# Tuning a minibinder against a glyoxalase-family enzyme

The target is a catechol 2,3-dioxygenase-like enzyme of the lactoylglutathione lyase family, from Flavobacteriaceae. The site is mostly β-strand, with a loop and the end of the chain alongside, and it mixes aromatic, aliphatic and charged side chains.

Target sequence: MSLLYKRITLCVADLERSLTIYRDILGFTINYIQPSEKDSFSYPVFNIPNEADLNFATMDSPTQERTFALTEIKGVPLPKQEGIHMTASVIKVDDLADVISKIKDLGLKTTDVKTDENDYATFIEQAFIDYDGHLIVLYQLMEKI

Starting binder, 75 residues: VAEVLRRLKNAAPNSPDAKRLYDLIVSNLRARGISLGSESAAAKRTVAESIKEFARREGMSVNDALDIVFGGTRF

The predicted pose of the binder on its target:
Amino acid sequence: MSLLYKRITLCVADLERSLTIYRDILGFTINYIQPSEKDSFSYPVFNIPNEADLNFATMDSPTQERTFALTEIKGVPLPKQEGIHMTASVIKVDDLADVISKIKDLGLKTTDVKTDENDYATFIEQAFIDYDGHLIVLYQLMEKI
Amino acid sequence: VAEVLRRLKNAAPNSPDAKRLYDLIVSNLRARGISLGSESAAAKRTVAESIKEFARREGMSVNDALDIVFGGTRF
């Protein structure tokens, strides 16, 4: 039996706010957006109170269909992300400086850039925390050959 | 040179692309009489040329071929 890593799903407080990052800056494309019914399995899976309203967005990257998703949770406060970051989404980008500049314009926290170089390539790494406390790690690989 | 070979050798058991690229680099170094431990300009040039050759043969960009060798962050 083999497995397929299908997608990550991030819980967010405001779908359009998050789409500014994932659709408009990072370039994921919306596959579909659909409100979840009150009998959705998402409620017990994410431990979401029944009074909350859910809206599900699933997105494609250029190479992978429905690989990144957002579950919008309205009507209850989301937990504040504090302390150790428990997960990271690692995303390769074509122009890290451009992405990070746009992320900073949104007022979001970023790490310092880390640059490593060898005879064949330059590696640039930098991360940001989105509006809901999700850690996104970006890297760019620049050819020297 | 040594770092490229080390990364590819570590990936090779679970990556056919890494194994094929490793074998191509080793083959090209040996064909030119260059030791696998060499860090000479000729050795480095041979590695760079092998990565480009692999990209062309496999129909991928050089960036993608480099990502096979150096891909991933430190996490």

The binder meets the site mainly through helix 3, helix 4 and its C-terminal tail. Below, residues numbered up to 75 are the binder's, and those from 90 upward are the target's. All structures and effects come from comparing computed models, so nothing here is measured. Each step is made on, and compared with, the best design so far, called the reference.

## Step 1: G72A/R74H

G72A/R74H is probably indistinguishable from the reference in predicted binding. In the tail, A72 rests on target Y139, which glycine only grazes. H74 trades arginine's salt bridges with D116 and E125 for hydrogen bonds, and removes a positive charge near K114. Gains and losses may cancel, and neither change is kept.

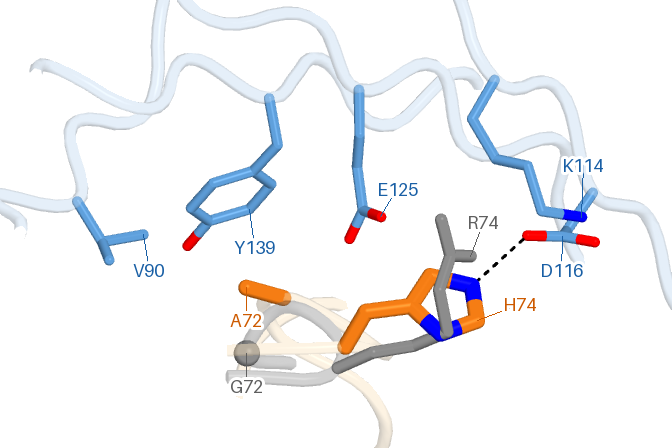
G72A/R74H near target K114, D116, E125 and Y139, with old side chains gray, new ones orange and target residues blue. These views use one predicted model apiece and draw its polar contacts as dashes; the text follows the consensus of the predictions, so the two can differ.

## Step 2: D67E

D67E improves predicted binding. This helix 4 residue keeps its salt bridge with target K92, and now also packs against and hydrogen-bonds to Y139. Nearby, N63 gains a hydrogen bond to E143. The extra methylene plausibly gives a more comfortable reach across the strands. D67E is carried forward.

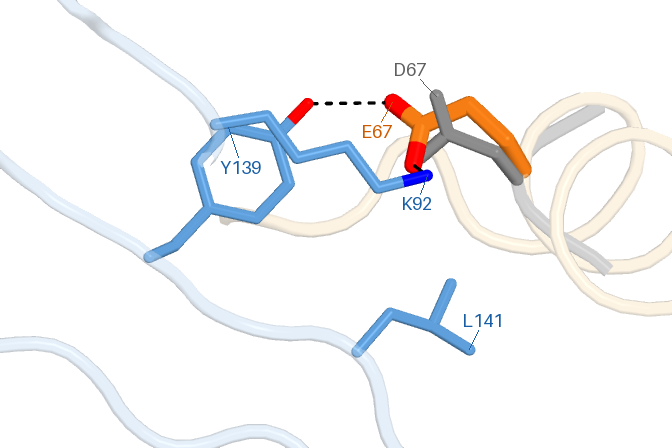
D67E with target K92, Y139 and L141.

## Step 3: F70V

With F70V in place, the modelled binding is about as good as the reference's. The phenylalanine just past helix 4 lies against target N118, Y120 and F123, whereas valine touches L141. Binder I51 and L66 pick up contact with Y120, which may offset losing the ring. The reference keeps F70.

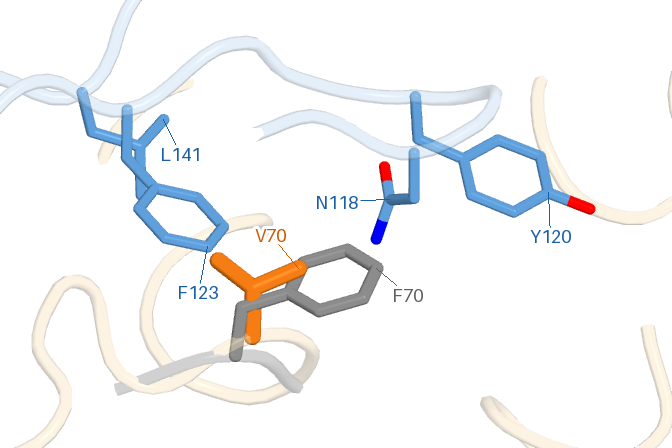
F70V among target N118, Y120, F123 and L141.

## Step 4: F75V

The F75V variant is predicted to bind more strongly. The last residue sits on target V137 either way, but T73 gains packing on V90 and E125, while R74 loses its salt bridge to D116. A smaller hydrophobic group may let the tail settle better against the sheet. F75V joins D67E in the reference.

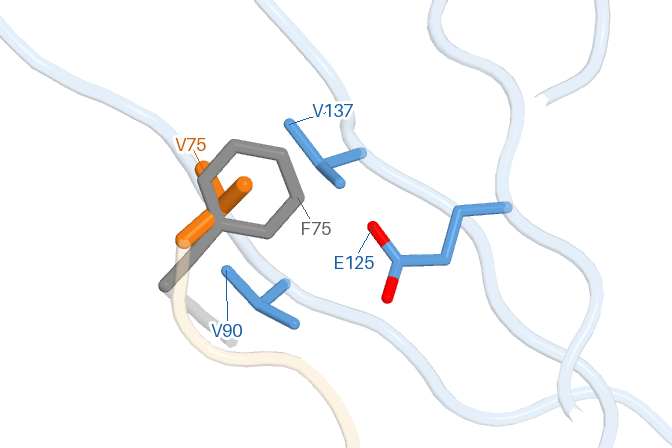
F75V with target V90, E125 and V137.

## Step 5: F70L

For this binder, F70L greatly hinders predicted binding. Leucine leaves the ring's partners for target A121, and the whole binder shifts. K52 loses its hydrogen bond to the I145 backbone, E67 its packing on K92, and T73 its packing on E125. Since valine is tolerated, leucine's shape seems a likelier culprit than lost aromaticity. The change is dropped.

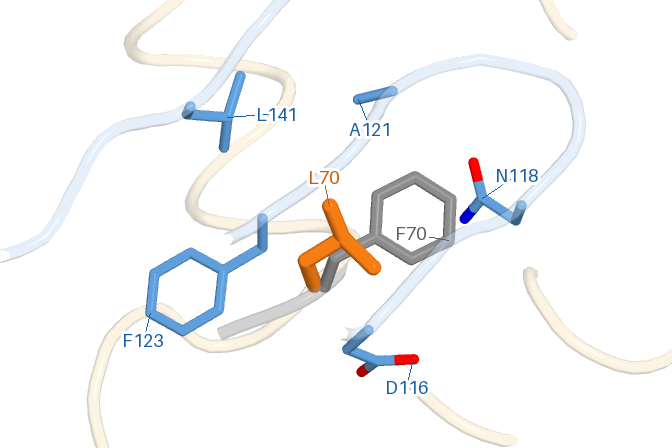
F70L near target N118, A121 and F123, with the old binder laid onto the new pose.

## Step 6: G72W

Here G72W keeps predicted binding steady. Glycine hardly touches the target, while tryptophan spreads over N118, A121, F123 and L141. However, F70 loses F123, so the new ring may partly be taking over surface that is already covered. G72 stays.

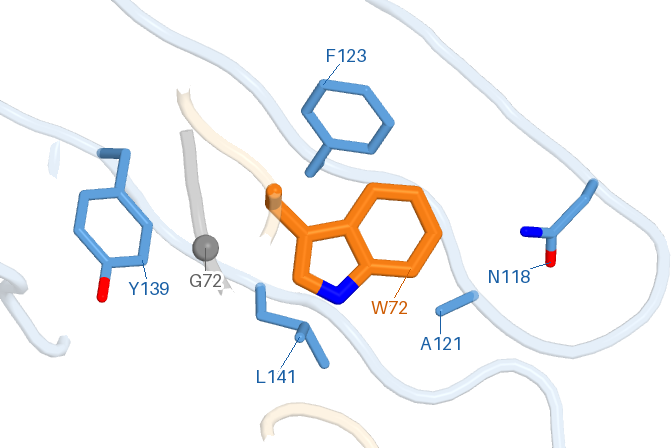
G72W against target N118, A121, F123 and L141.

## Step 7: L66G

L66G is probably far looser than the reference, and the model cannot place this variant reliably. From helix 4, leucine packs against target L141, E143 and I145. Glycine removes that hydrophobic bulk and also favors helices poorly, so both interface and fold could suffer. L66 is retained.

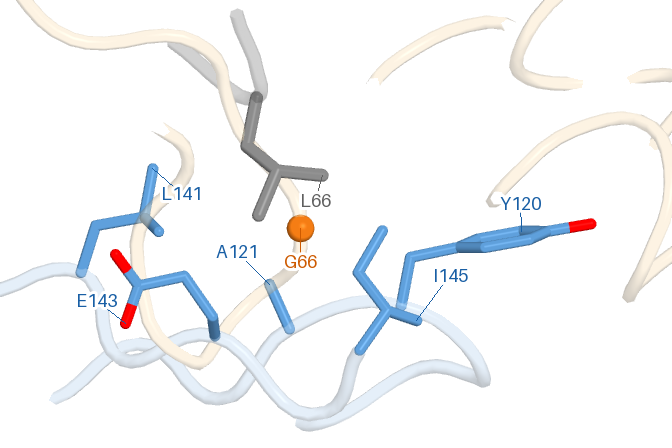
L66G near target L141, E143 and I145, with the variant laid onto the earlier design's pose.

## Step 8: V47I/N63K

V47I/N63K sharply weakens predicted binding. In helix 3, I47 contacts target Y120 just as valine does. In helix 4, N63 hydrogen-bonds to K92, E143 and the L141 backbone, whereas lysine merely rests on L141 and brings a positive charge toward K92. The lost network is the likelier cause, though the pair cannot be separated. Both are dropped.

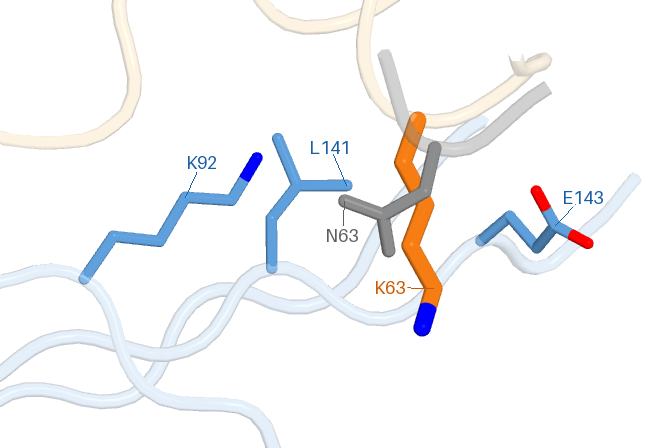
N63K with target K92, L141 and E143.

## Step 9: K52F

With K52F in place, the target is predicted to be engaged less well. Phenylalanine in helix 3 still touches target I145 but cannot donate lysine's hydrogen bond to its backbone. I51 and V62 also lose I145, suggesting that the rigid ring disturbs packing around the target's chain end. New salt bridges from R7 and D64 do not make up for it, and K52 stays.

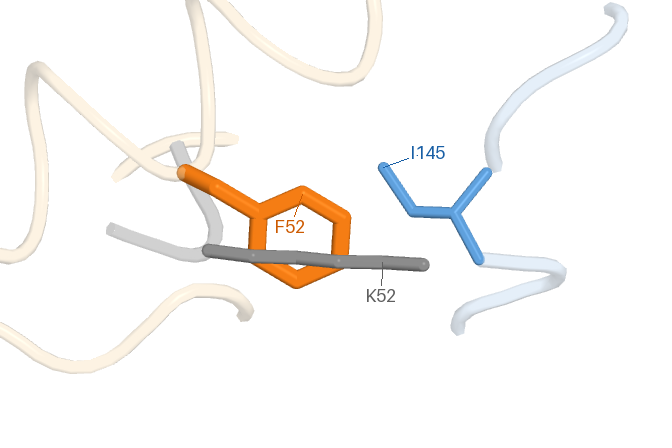
K52F beside target I145.

## Step 10: K44F/N63A

All told, K44F/N63A binds much more weakly in the model. F44, in helix 3, lies on target D119 and Y120 but gives up the salt bridge to D119. A63 touches L141 with none of asparagine's hydrogen bonds. Both changes strip polar partners from charged target residues, so either could be responsible. Neither is kept.

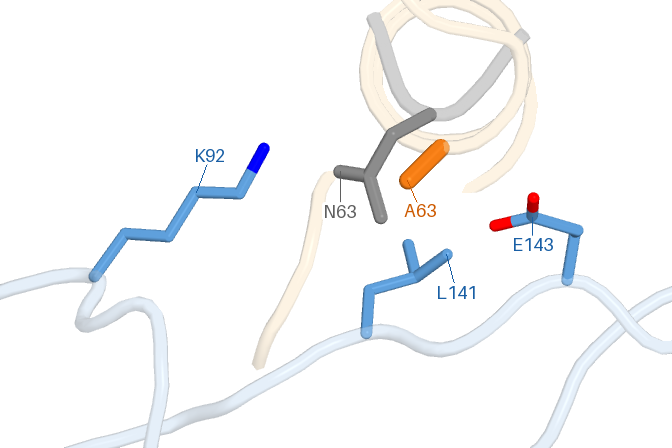
N63A with target K92, L141 and E143.

## Step 11: A48M/E67D

For this binder, A48M/E67D severely hinders predicted binding. In helix 3, alanine fits against target Y120 and I145, while methionine contacts Y120 and E143, and I51 and K52 come off I145. D67 keeps its bonds to K92 and Y139 but no longer packs on Y139. The reversion undoes step 2, and crowding by methionine may add to the cost. The reference stands.

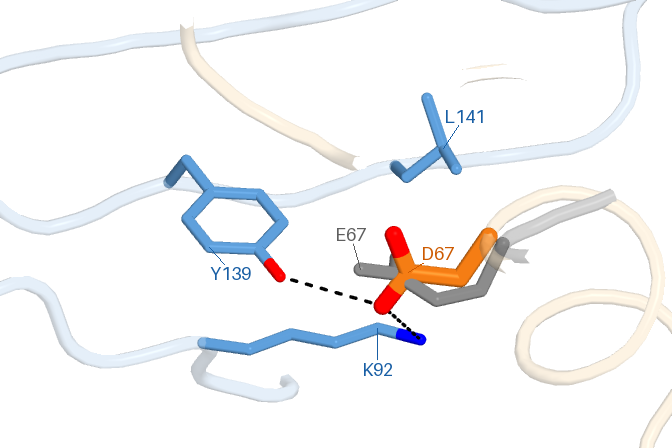
E67D with target K92, Y139 and L141.

## Step 12: G37K/V75Q

Here G37K/V75Q lowers predicted binding. Loop position 37 makes no lasting target contact with either residue. Q75 stays on target V137 and adds a hydrogen bond to E125, but T73 loses V90. A polar end residue may suit this spot less well, or replacing glycine may strain the loop. Both changes are dropped.

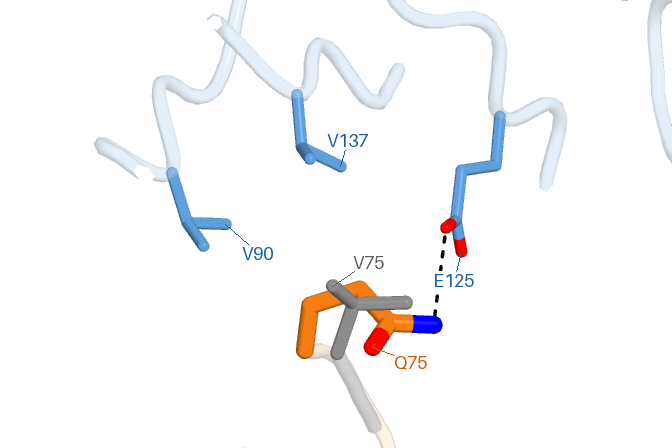
V75Q with target V90, E125 and V137.

## Step 13: K52R

K52R is probably on a par with the reference in predicted affinity. Arginine reproduces lysine's packing on target I145 and its hydrogen bond to that backbone. Either long, flexible, positive side chain seems to fit where phenylalanine struggles. The reference keeps lysine.

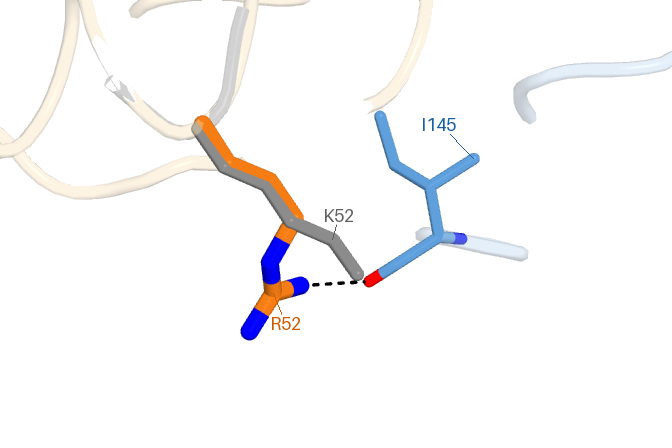
K52R beside target I145.

## Step 14: E67Q

E67Q has no clear effect on predicted binding. Glutamine replaces the salt bridge to target K92 with a hydrogen bond and moves from Y139 to L141. Meanwhile, D64 pairs with K92 and R7 with D116, perhaps compensating. Because glutamine matches glutamate while aspartate trails it, length appears to matter more than charge. E67 stays.

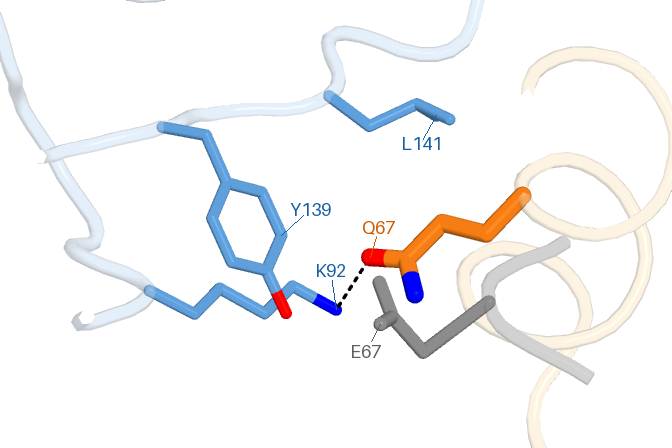
E67Q with target K92, Y139 and L141.

## Step 15: N63M/V75F

With N63M/V75F in place, modelled binding is far worse than the reference's. Methionine lies against target L141 and E143 without asparagine's hydrogen bonds, and L66 loses L141. F75 still touches V137 but reverses the favorable change of step 4. Both probably contribute, and neither is kept.

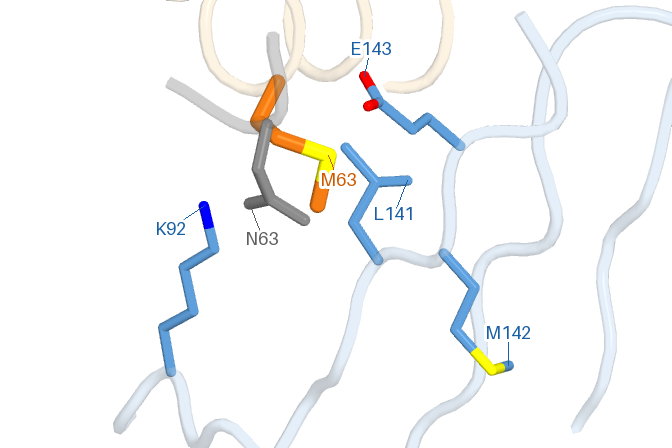
N63M with target K92, L141, M142 and E143.

## Step 16: F70V/T73R

The F70V/T73R variant is expected to bind more strongly. V70 leaves target N118 and Y120 and packs on D116, A121, F123 and L141. Residue 73 leaves V90, E125 and Y139, with arginine forming a salt bridge to D116 and a hydrogen bond to the T115 backbone.

F70V alone is neutral in step 3, which points toward arginine. That comparison predates F75V, though, and T73R is never tried alone, so the two may work together. Both are carried forward.

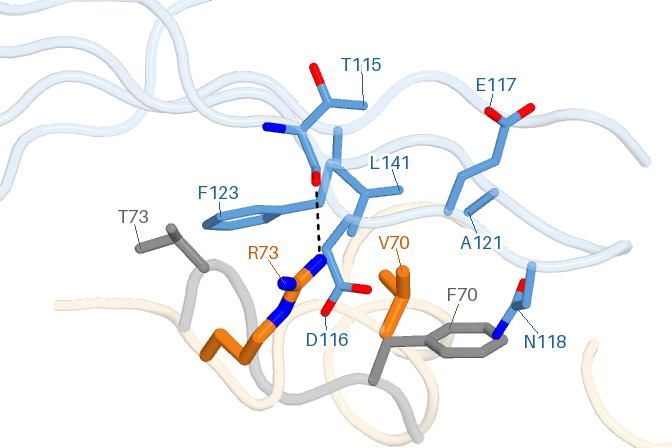
F70V/T73R near target T115, D116, A121, F123 and L141, with the old binder laid onto the new pose.

## Step 17: V1K

For this binder, V1K badly hinders predicted binding, leaving no trustworthy placement on the target. The N-terminal valine only brushes target Y120, so its contacts do not explain so large an effect. V1 is kept.

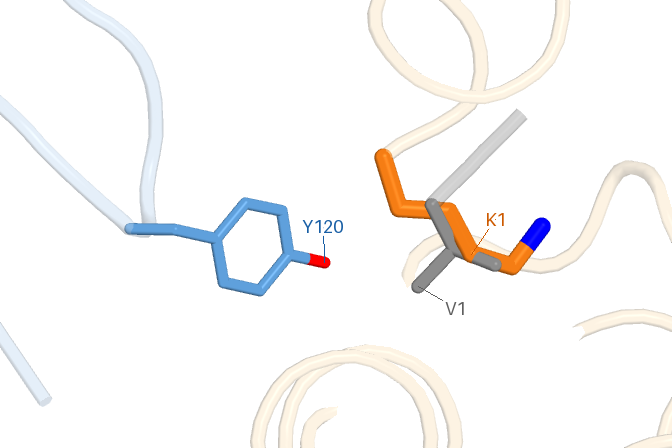
V1K near target Y120.

## The resulting design

The best design is D67E/F70V/T73R/F75V, from step 16. Its predicted binding is far better than the starting binder's, and its interface is modelled with confidence.

Final sequence: VAEVLRRLKNAAPNSPDAKRLYDLIVSNLRARGISLGSESAAAKRTVAESIKEFARREGMSVNDALEIVVGGRRV

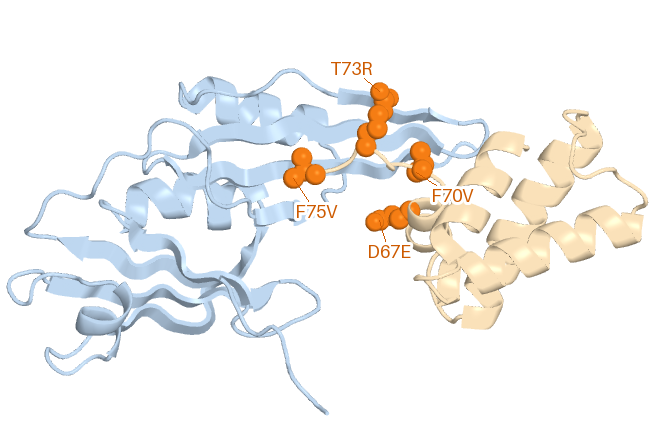
The final complex, with the target pale blue, the binder pale orange and side chains that differ from the start as orange spheres.

## What this target wants

The predictions favor hydrophobic cover for target Y120, L141 and I145. Binder L66 is central to it, supported by V4, V47, A48, I51 and V62. Avoid glycine at 66, and be wary of bulk at 48.

Beside that patch, they favor well-fitted polar groups. Keep N63 for target K92, E143 and the L141 backbone: every variant replacing it fares much worse, although each carries a second change. Position 67 prefers the reach of glutamate or glutamine, and 52 takes lysine or arginine over phenylalanine. K44 is worth keeping opposite target D119, though it is not tested alone.

In the tail, the predictions favor V70 together with R73, which pairs with target D116, and a compact valine at 75 on V137. Position 72 tolerates extra bulk without benefit. Avoid leucine at 70 and lysine at 1, both of which carry a large predicted cost.